# Design review: a minibinder against a TlpA family reductase

The target is a TlpA family protein disulfide reductase from Thermoleophilia.

Target sequence: MQRSTFALILIAGSLALAACGDDPTLDQGARAQPAPAASAPGDERIDDPALRRLRQRGNRLLDGGAEAFEAELAGLRGTPIVVNQWASWCPPCRAEFPIFQRLAERYAGRVAFLGVDMQDDREAALAFMSELATPYPHYFDEDASISRLFGGGRVSPTTGFYDARGKLVFSHLGAYADDAQLEAEIRRYALR

Starting binder sequence: DDDPDEPSEDEVRELLDALRRQSPDLEGKQVYIYDPDSPSERGRRRFRWNPDTGEFEELPADQ

The predicted pose of the binder on its target:
Amino acid sequence: MQRSTFALILIAGSLALAACGDDPTLDQGARAQPAPAASAPGDERIDDPALRRLRQRGNRLLDGGAEAFEAELAGLRGTPIVVNQWASWCPPCRAEFPIFQRLAERYAGRVAFLGVDMQDDREAALAFMSELATPYPHYFDEDASISRLFGGGRVSPTTGFYDARGKLVFSHLGAYADDAQLEAEIRRYALR
Amino acid sequence: DDDPDEPSEDEVRELLDALRRQSPDLEGKQVYIYDPDSPSERGRRRFRWNPDTGEFEELPADQ
Repeated sequence: MQRSTFALILIAGSLALAACGDDPTLDQGARAQPAPAASAPGDERIDDPALRRLRQRGNRLLDGGAEAFEAELAGLRGTPIVVNQWASWCPPCRAEFPIFQRLAERYAGRVAFLGVDMQDDREAALAFMSELATPYPHYFDEDASISRLFGGGRVSPTTGFYDARGKLVFSHLGAYADDAQLEAEIRRYALR
Repeated sequence: DDDPDEPSEDEVRELLDALRRQSPDLEGKQVYIYDPDSPSERGRRRFRWNPDTGEFEELPADQ
């Protein structure tokens, strides 16, 4: 016959664990950023460390002007680059953005994508980016000095294509009509 | 003389000509042409390809 026993007492210890996450310190300082999008599921399958870091930054609005942009291009040597100039006041830029969202995912790990937000209001740009999140960052280009580097600065939208050596090889003026147009130019100018 | 807040008509024409030369397929193409040194929204002119006339058509500032 069995009996017994017991028992006792909880001591409630609330243990708040501080999150020990990496602080995602913003490149070029802490600025307001778009509402967070979910991390893209392709991070762990990207072998190139520079492309993985670019994707980990995600949908951010970056500062530093042409100097920071040129340093970004230099850090991406070995990978072709597509640069898309846009503005929140530009309806054809908004109309083509889904094409860039889809192709940036399709070419993840093979082609670096960057945005350039030209002559815009920062708050309007952040609202645009919150509505149309991308898996890549954008440079704030208040004076168009970045856009002029790749043939933009007079026409919006403009898309520049850099080869793996960091050479600008083509600039597409005006909006893309569909995924096939952008993809054809990626294959022709970025992946050749 | 020229309004510093607007691109010149010669400059607009040259940019539209460059757009036509860039691509044989202009269907759906829209652009803004502007002067980045202009502080005014009046310097932002929007154009859309009109396949019926074979020319870019200027759109109103409002949508």

All structures and binding outcomes described here are computed predictions, not measurements.

## The binder's first strand and the R44 loop

The starting design is the first template, the design against which a variant is judged. V31L lengthens a side chain on the binder's first strand, where valine rests against target V155 and G174. The variant is a better predicted binder and becomes the template. Leucine keeps V155 but leaves G174. Binder K29 gains a hydrogen bond to the target's A175 backbone, while binder Y34 trades its contact with target W89 for one with Q119 and a hydrogen bond to the G152 backbone. The benefit may come from a small change in how the strand sits.

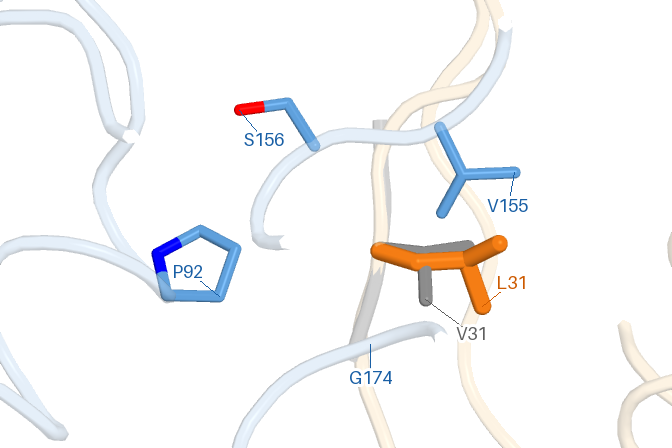
V31L near target P92, V155, S156 and G174, with the old side chain in gray, the new one in orange and target residues in blue. Each close-up shows one of several predicted models, with close polar atoms joined by dashes; only those that persist from model to model count as bonds in the text.

R44K exchanges one positive residue for another in a binder loop, where arginine lies against target W89 and hydrogen-bonds to the Q119 backbone. The mutation is expected to hurt, and R44 stays. The variant cannot be placed reliably on the target, so its contacts are unknown. Charge alone seems insufficient, perhaps because lysine lacks arginine's flat guanidinium group.

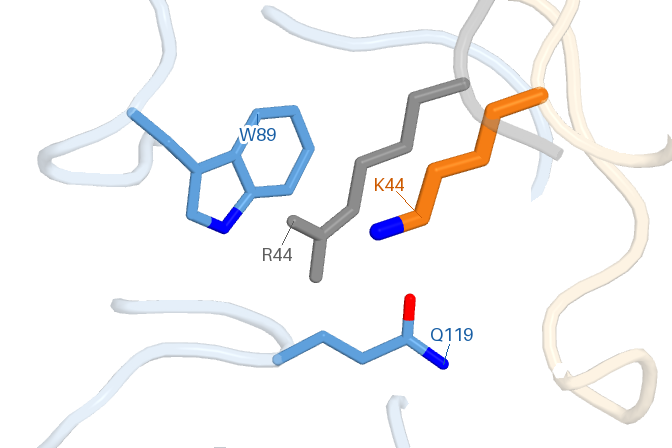
R44K beside target W89 and Q119.

Q30Y/R44Y puts tyrosine at that same loop position and in place of binder Q30, which touches target P92 and pairs backbone to backbone with A175. This is a poorer predicted binder, and the template is unchanged. No dependable bound arrangement emerges. Losing arginine's hydrogen bond could contribute, but the effects of the two mutations cannot be separated.

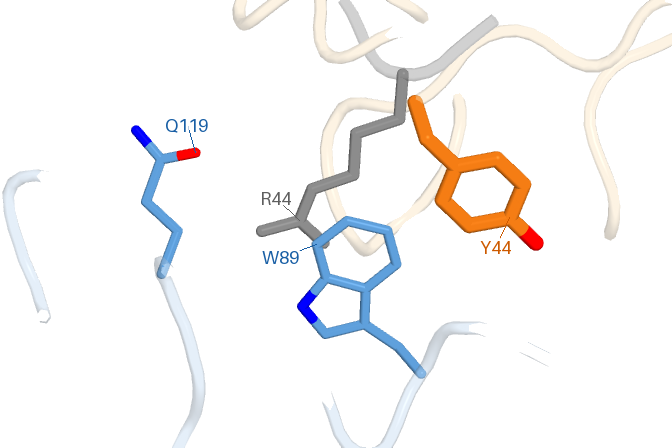
The R44Y mutation of Q30Y/R44Y, with target W89 and Q119.

L31S places a small polar side chain where the template's leucine meets target V155. It is expected to reduce affinity, so leucine is retained. The binder's position becomes uncertain. With leucine ranking above both valine and serine, this site probably rewards nonpolar bulk.

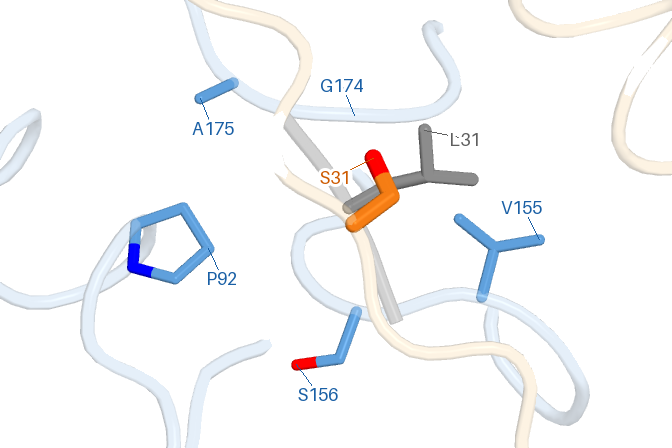
L31S among target P92, V155, S156, G174 and A175.

## The binder's helix and the target strand around L173

Q22F introduces an aromatic ring on the binder's helix, where glutamine contacts target H172 and L173 and hydrogen-bonds to the L173 backbone. The modelled interface deteriorates sharply, and the mutation is dropped. There is no trustworthy complex to inspect, but phenylalanine cannot supply the amide's hydrogen bond and may leave the target backbone without a partner.

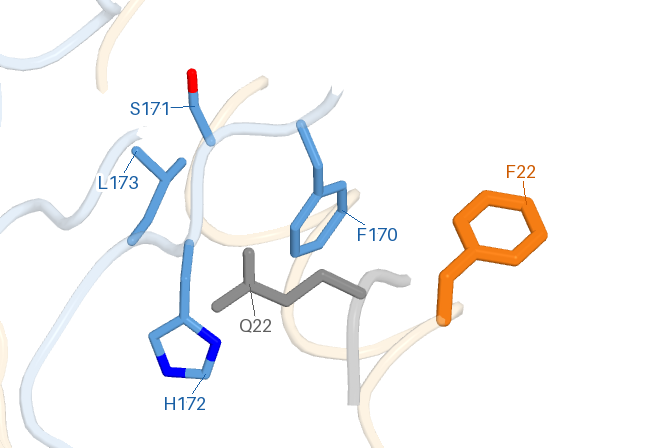
Q22F, with the variant overlaid on the template's pose, beside target F170, S171, H172 and L173.

Q22W replaces the same glutamine, against target H172 and L173, with a larger ring that carries a hydrogen-bond donor. The result is a far poorer predicted binder, and Q22 remains. Its placement is also unresolved. The rigid indole may be too bulky, or unable to present its donor as the slender glutamine does.

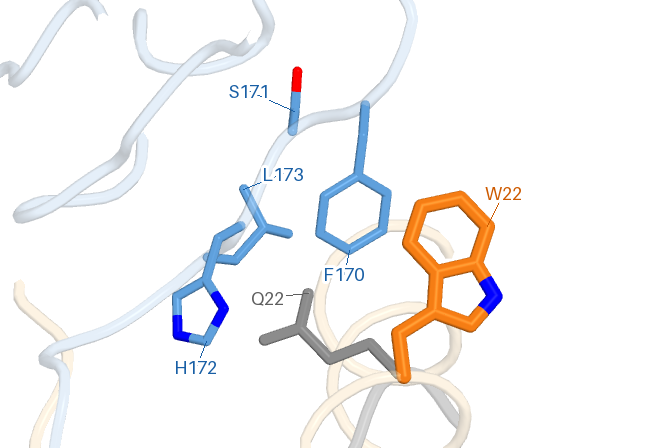
Q22W with target F170, S171, H172 and L173.

E11Q/Q22V alters both ends of the helix, neutralizing the glutamate that forms a salt bridge with target R154 and shortening the residue that reaches the target's L173 backbone. Together the mutations are expected to reduce affinity greatly, and neither is kept. The prediction settles on no clear binding mode. Each mutation removes the chemistry behind a polar interaction, so either or both could be responsible.

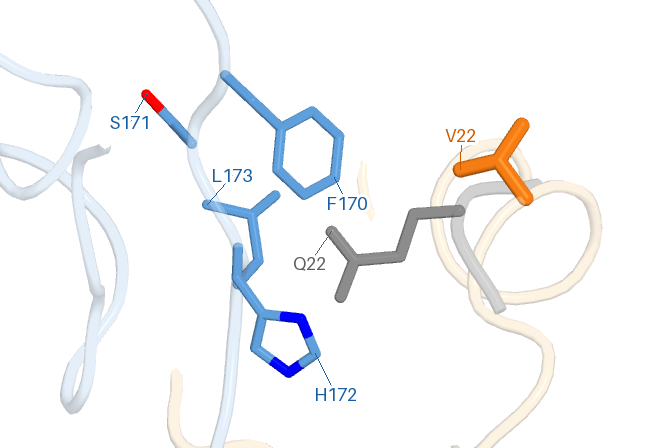
The Q22V mutation of E11Q/Q22V, superimposed on the template's pose, with target F170, S171, H172 and L173.

## The binder's strand and its flanking loops

Y34D puts a negative charge just past the binder's first strand. The template's tyrosine touches target M118, Q119, G153, R154 and V155 and hydrogen-bonds to Q85 and the G152 backbone, while its own backbone pairs with that of R154. The change is expected to hurt badly and is set aside. No reliable contacts can be read. A plausible cost is stripping water from a short carboxylate in a partly covered site, even with target R154 nearby.

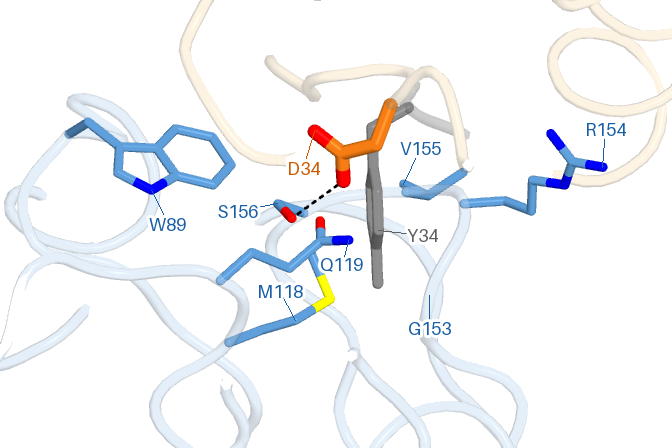
Y34D with target W89, M118, Q119, G153, R154, V155 and S156.

L15W/Y32W enlarges two binder residues. L15 leans on target R154 and V155, while Y32 lies over target W89, C90, P91 and P92 and shares a backbone hydrogen bond with S156. The variant is a much poorer predicted binder, leaving the template as it is. It has no well-defined position on the target. Crowding is a reasonable guess, though neither tryptophan can be singled out.

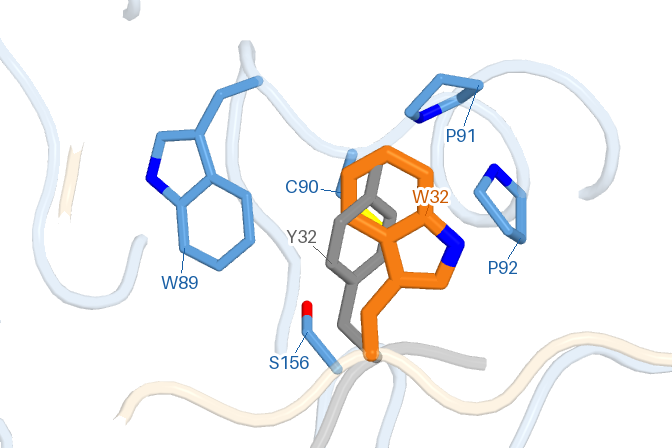
The Y32W mutation of L15W/Y32W, with target W89, C90, P91, P92 and S156.

Y32F removes only the hydroxyl from the ring covering target W89 through P92. The modelled interface improves, and F32 joins the template. Phenylalanine touches the same residues and preserves the backbone bond to target S156, so the contacts do not explain the gain. This largely nonpolar patch may simply prefer a ring with no polar group to satisfy.

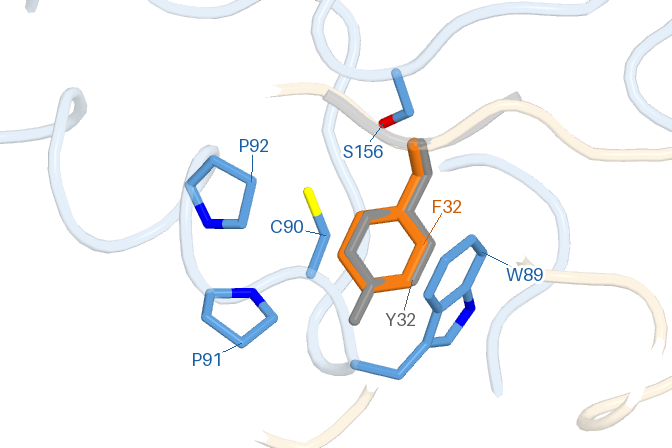
Y32F against target W89, C90, P91, P92 and S156.

K29I changes the binder loop leading into the strand. Here lysine lies along target G174 and hydrogen-bonds to H172 and the backbones of L173 and A175. The mutation is expected to reduce affinity severely, and K29 is kept. The bound geometry is left in doubt. Isoleucine has neither lysine's reach nor its amino group, so loss of that polar network is the likely cause.

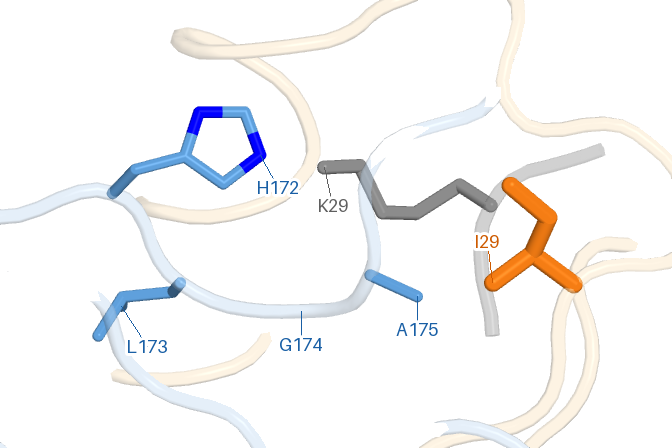
K29I alongside target H172, L173, G174 and A175.

## The surface around target R154

E11D keeps the negative charge that pairs with target R154 but shortens the binder side chain by a methylene. The modelled interface deteriorates markedly, and the template retains glutamate. The variant yields no credible docked structure. Aspartate may fall short of the arginine, and it is also generally less favorable in a helix.

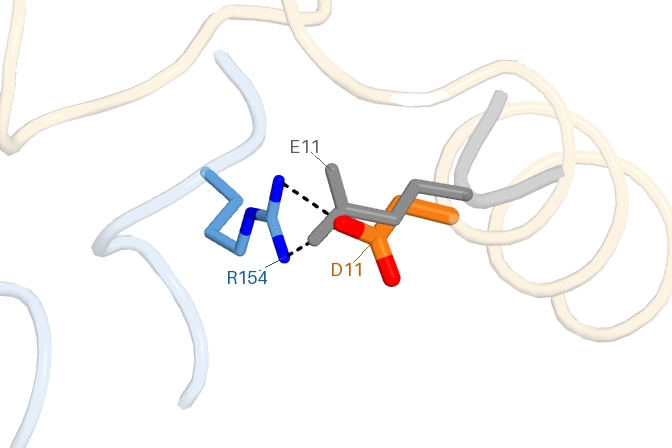
E11D with target R154.

Y34V substitutes a small branched residue for the tyrosine, which in the current template touches target M118, Q119 and G153 through S156 and hydrogen-bonds to the G152 backbone. This mutation is expected to enhance affinity and is carried forward. Valine contacts target W89 and R154 and keeps the backbone pairing with R154, while binder P36 loses its packing against target R148. The smaller footprint does not itself explain the result. Since aspartate fares badly here, a compact nonpolar group may be what best accommodates the backbone pairing.

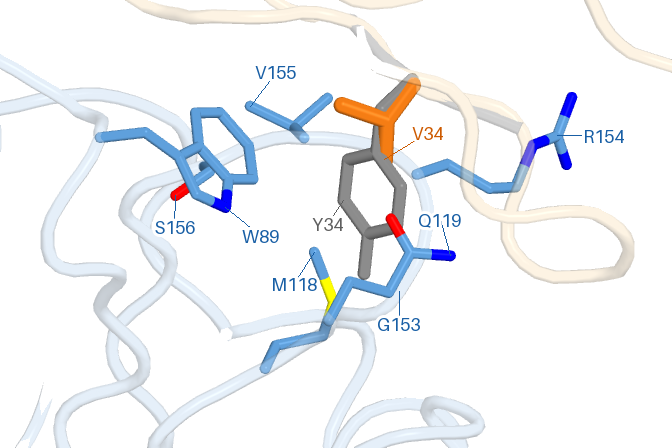
Y34V with target W89, M118, Q119, G153, R154, V155 and S156.

L15I/L19V reshapes the nonpolar face of the binder's helix, where L15 meets target R154 and V155 and L19 meets target L173. The pair is expected to help, and both mutations enter the template. I15 and V19 have the same partners as the leucines. The helix may fit more comfortably with these shapes, but the contacts offer no clear reason, and neither mutation can be credited alone.

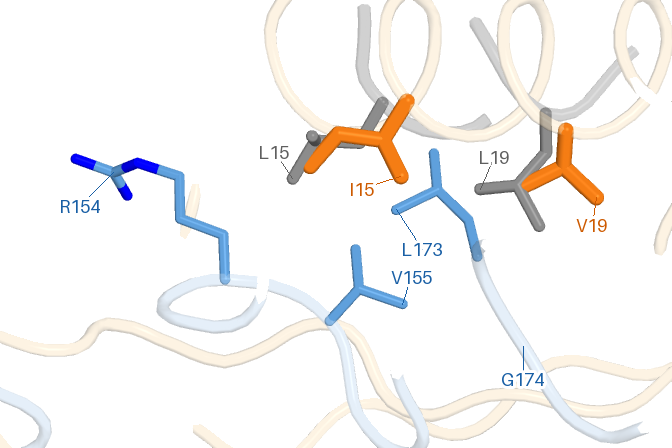
L15I/L19V with target R154, V155, L173 and G174.

## The binder's tail and the surface around target W89

A61D adds a charge near the binder's C terminus, where alanine only grazes target W89 and P91. Predicted binding is essentially unchanged, and the template keeps A61. Aspartate makes no consistent contact with the target, which suggests that this position lies outside the working interface.

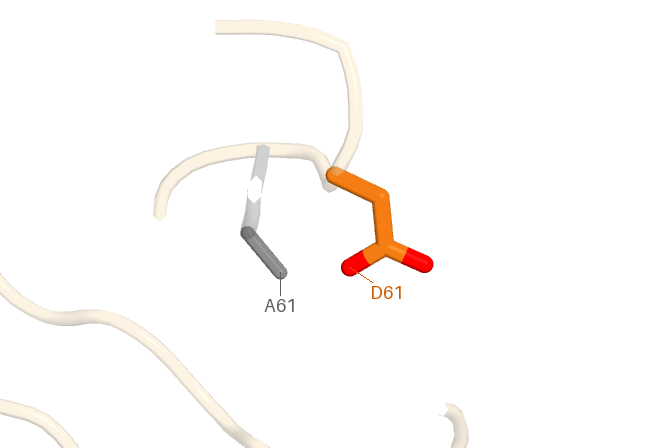
A61D, with no target residue near enough to be drawn.

R44F places a plain aromatic ring where the binder's arginine contacts target W89 and bonds to the Q119 backbone. The variant is a far poorer predicted binder and is not adopted. Phenylalanine still meets W89, but the hydrogen bond is gone. Binder Q22 gains contact with target H172, yet binder F32 loses target C90, and the backbones of binder D35 and P36 lose their bonds to target Q119 and R148, respectively. Taken with the lysine and tyrosine variants, this suggests that arginine steadies the region by combining a flat face with well-placed hydrogen-bond donors.

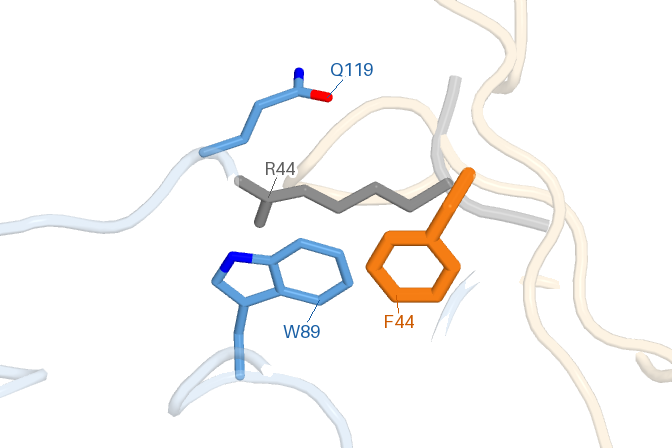
R44F next to target W89 and Q119.

F32Q/P36Y changes both the ring over target W89 through P92 and a binder loop proline, which touches target G153 and R154 and bonds through its backbone to Q119 and R148. The combination is expected to reduce affinity, so the template stands. Q32 keeps target W89, P92 and the S156 backbone bond but loses C90 and P91. Y36 retains the proline's partners, although it now rests against R148 without the hydrogen bond. Binder D35 and R44 lose their bonds to target Q119, and binder D37 loses its salt bridge to target R148. Thinner nonpolar coverage and a loosened loop are both plausible causes, and this variant does not distinguish them.

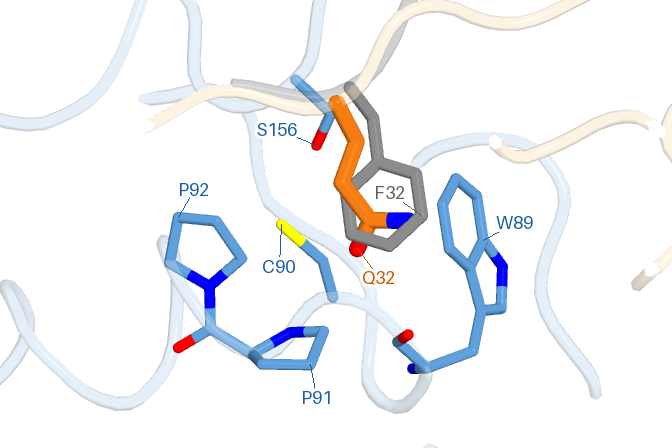
The F32Q mutation of F32Q/P36Y, with target W89, C90, P91, P92 and S156.

## The whole interface

The highest-ranked design carries L15I/L19V/V31L/Y32F/Y34V. It is a far better predicted binder than the starting design, and its interface is modelled with confidence.

Final binder sequence: DDDPDEPSEDEVREILDAVRRQSPDLEGKQLFIVDPDSPSERGRRRFRWNPDTGEFEELPADQ

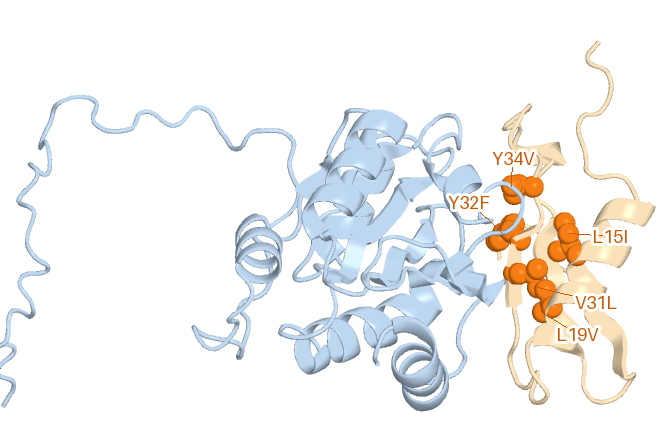
The final complex, with the target in pale blue, the binder in pale orange and the side chains of L15I/L19V/V31L/Y32F/Y34V as orange spheres.

## What this target wants from a binder

The predictions favor an extended binder segment whose backbone, at positions 30, 32 and 34, pairs with target A175, S156 and R154. Around that pairing they prefer nonpolar side chains of suitable size: leucine at 31 against target V155, phenylalanine at 32 over target W89 through P92, and valine at 34 beside target W89 and R154. On the helix, I15 and V19 are favored as a pair, covering target R154, V155 and L173.

The favored polar residues have long reach. Binder E11 forms the salt bridge to target R154, binder Q22 and K29 hydrogen-bond along target S171 through A175, and binder R44 spans target W89 and the Q119 backbone. The binder's D35 to D37 loop adds bonds to target Q119 and R148, though no variant isolates its contribution.

The predictions argue against serine at 31, aspartate at 34, a shorter acid at 11, aromatic rings at 22, a nonpolar residue such as isoleucine at 29, and replacements for R44 that keep only its charge or only its flat surface. Overall, they favor modest adjustments to nonpolar fit that leave the backbone pairing and the surrounding polar anchors intact.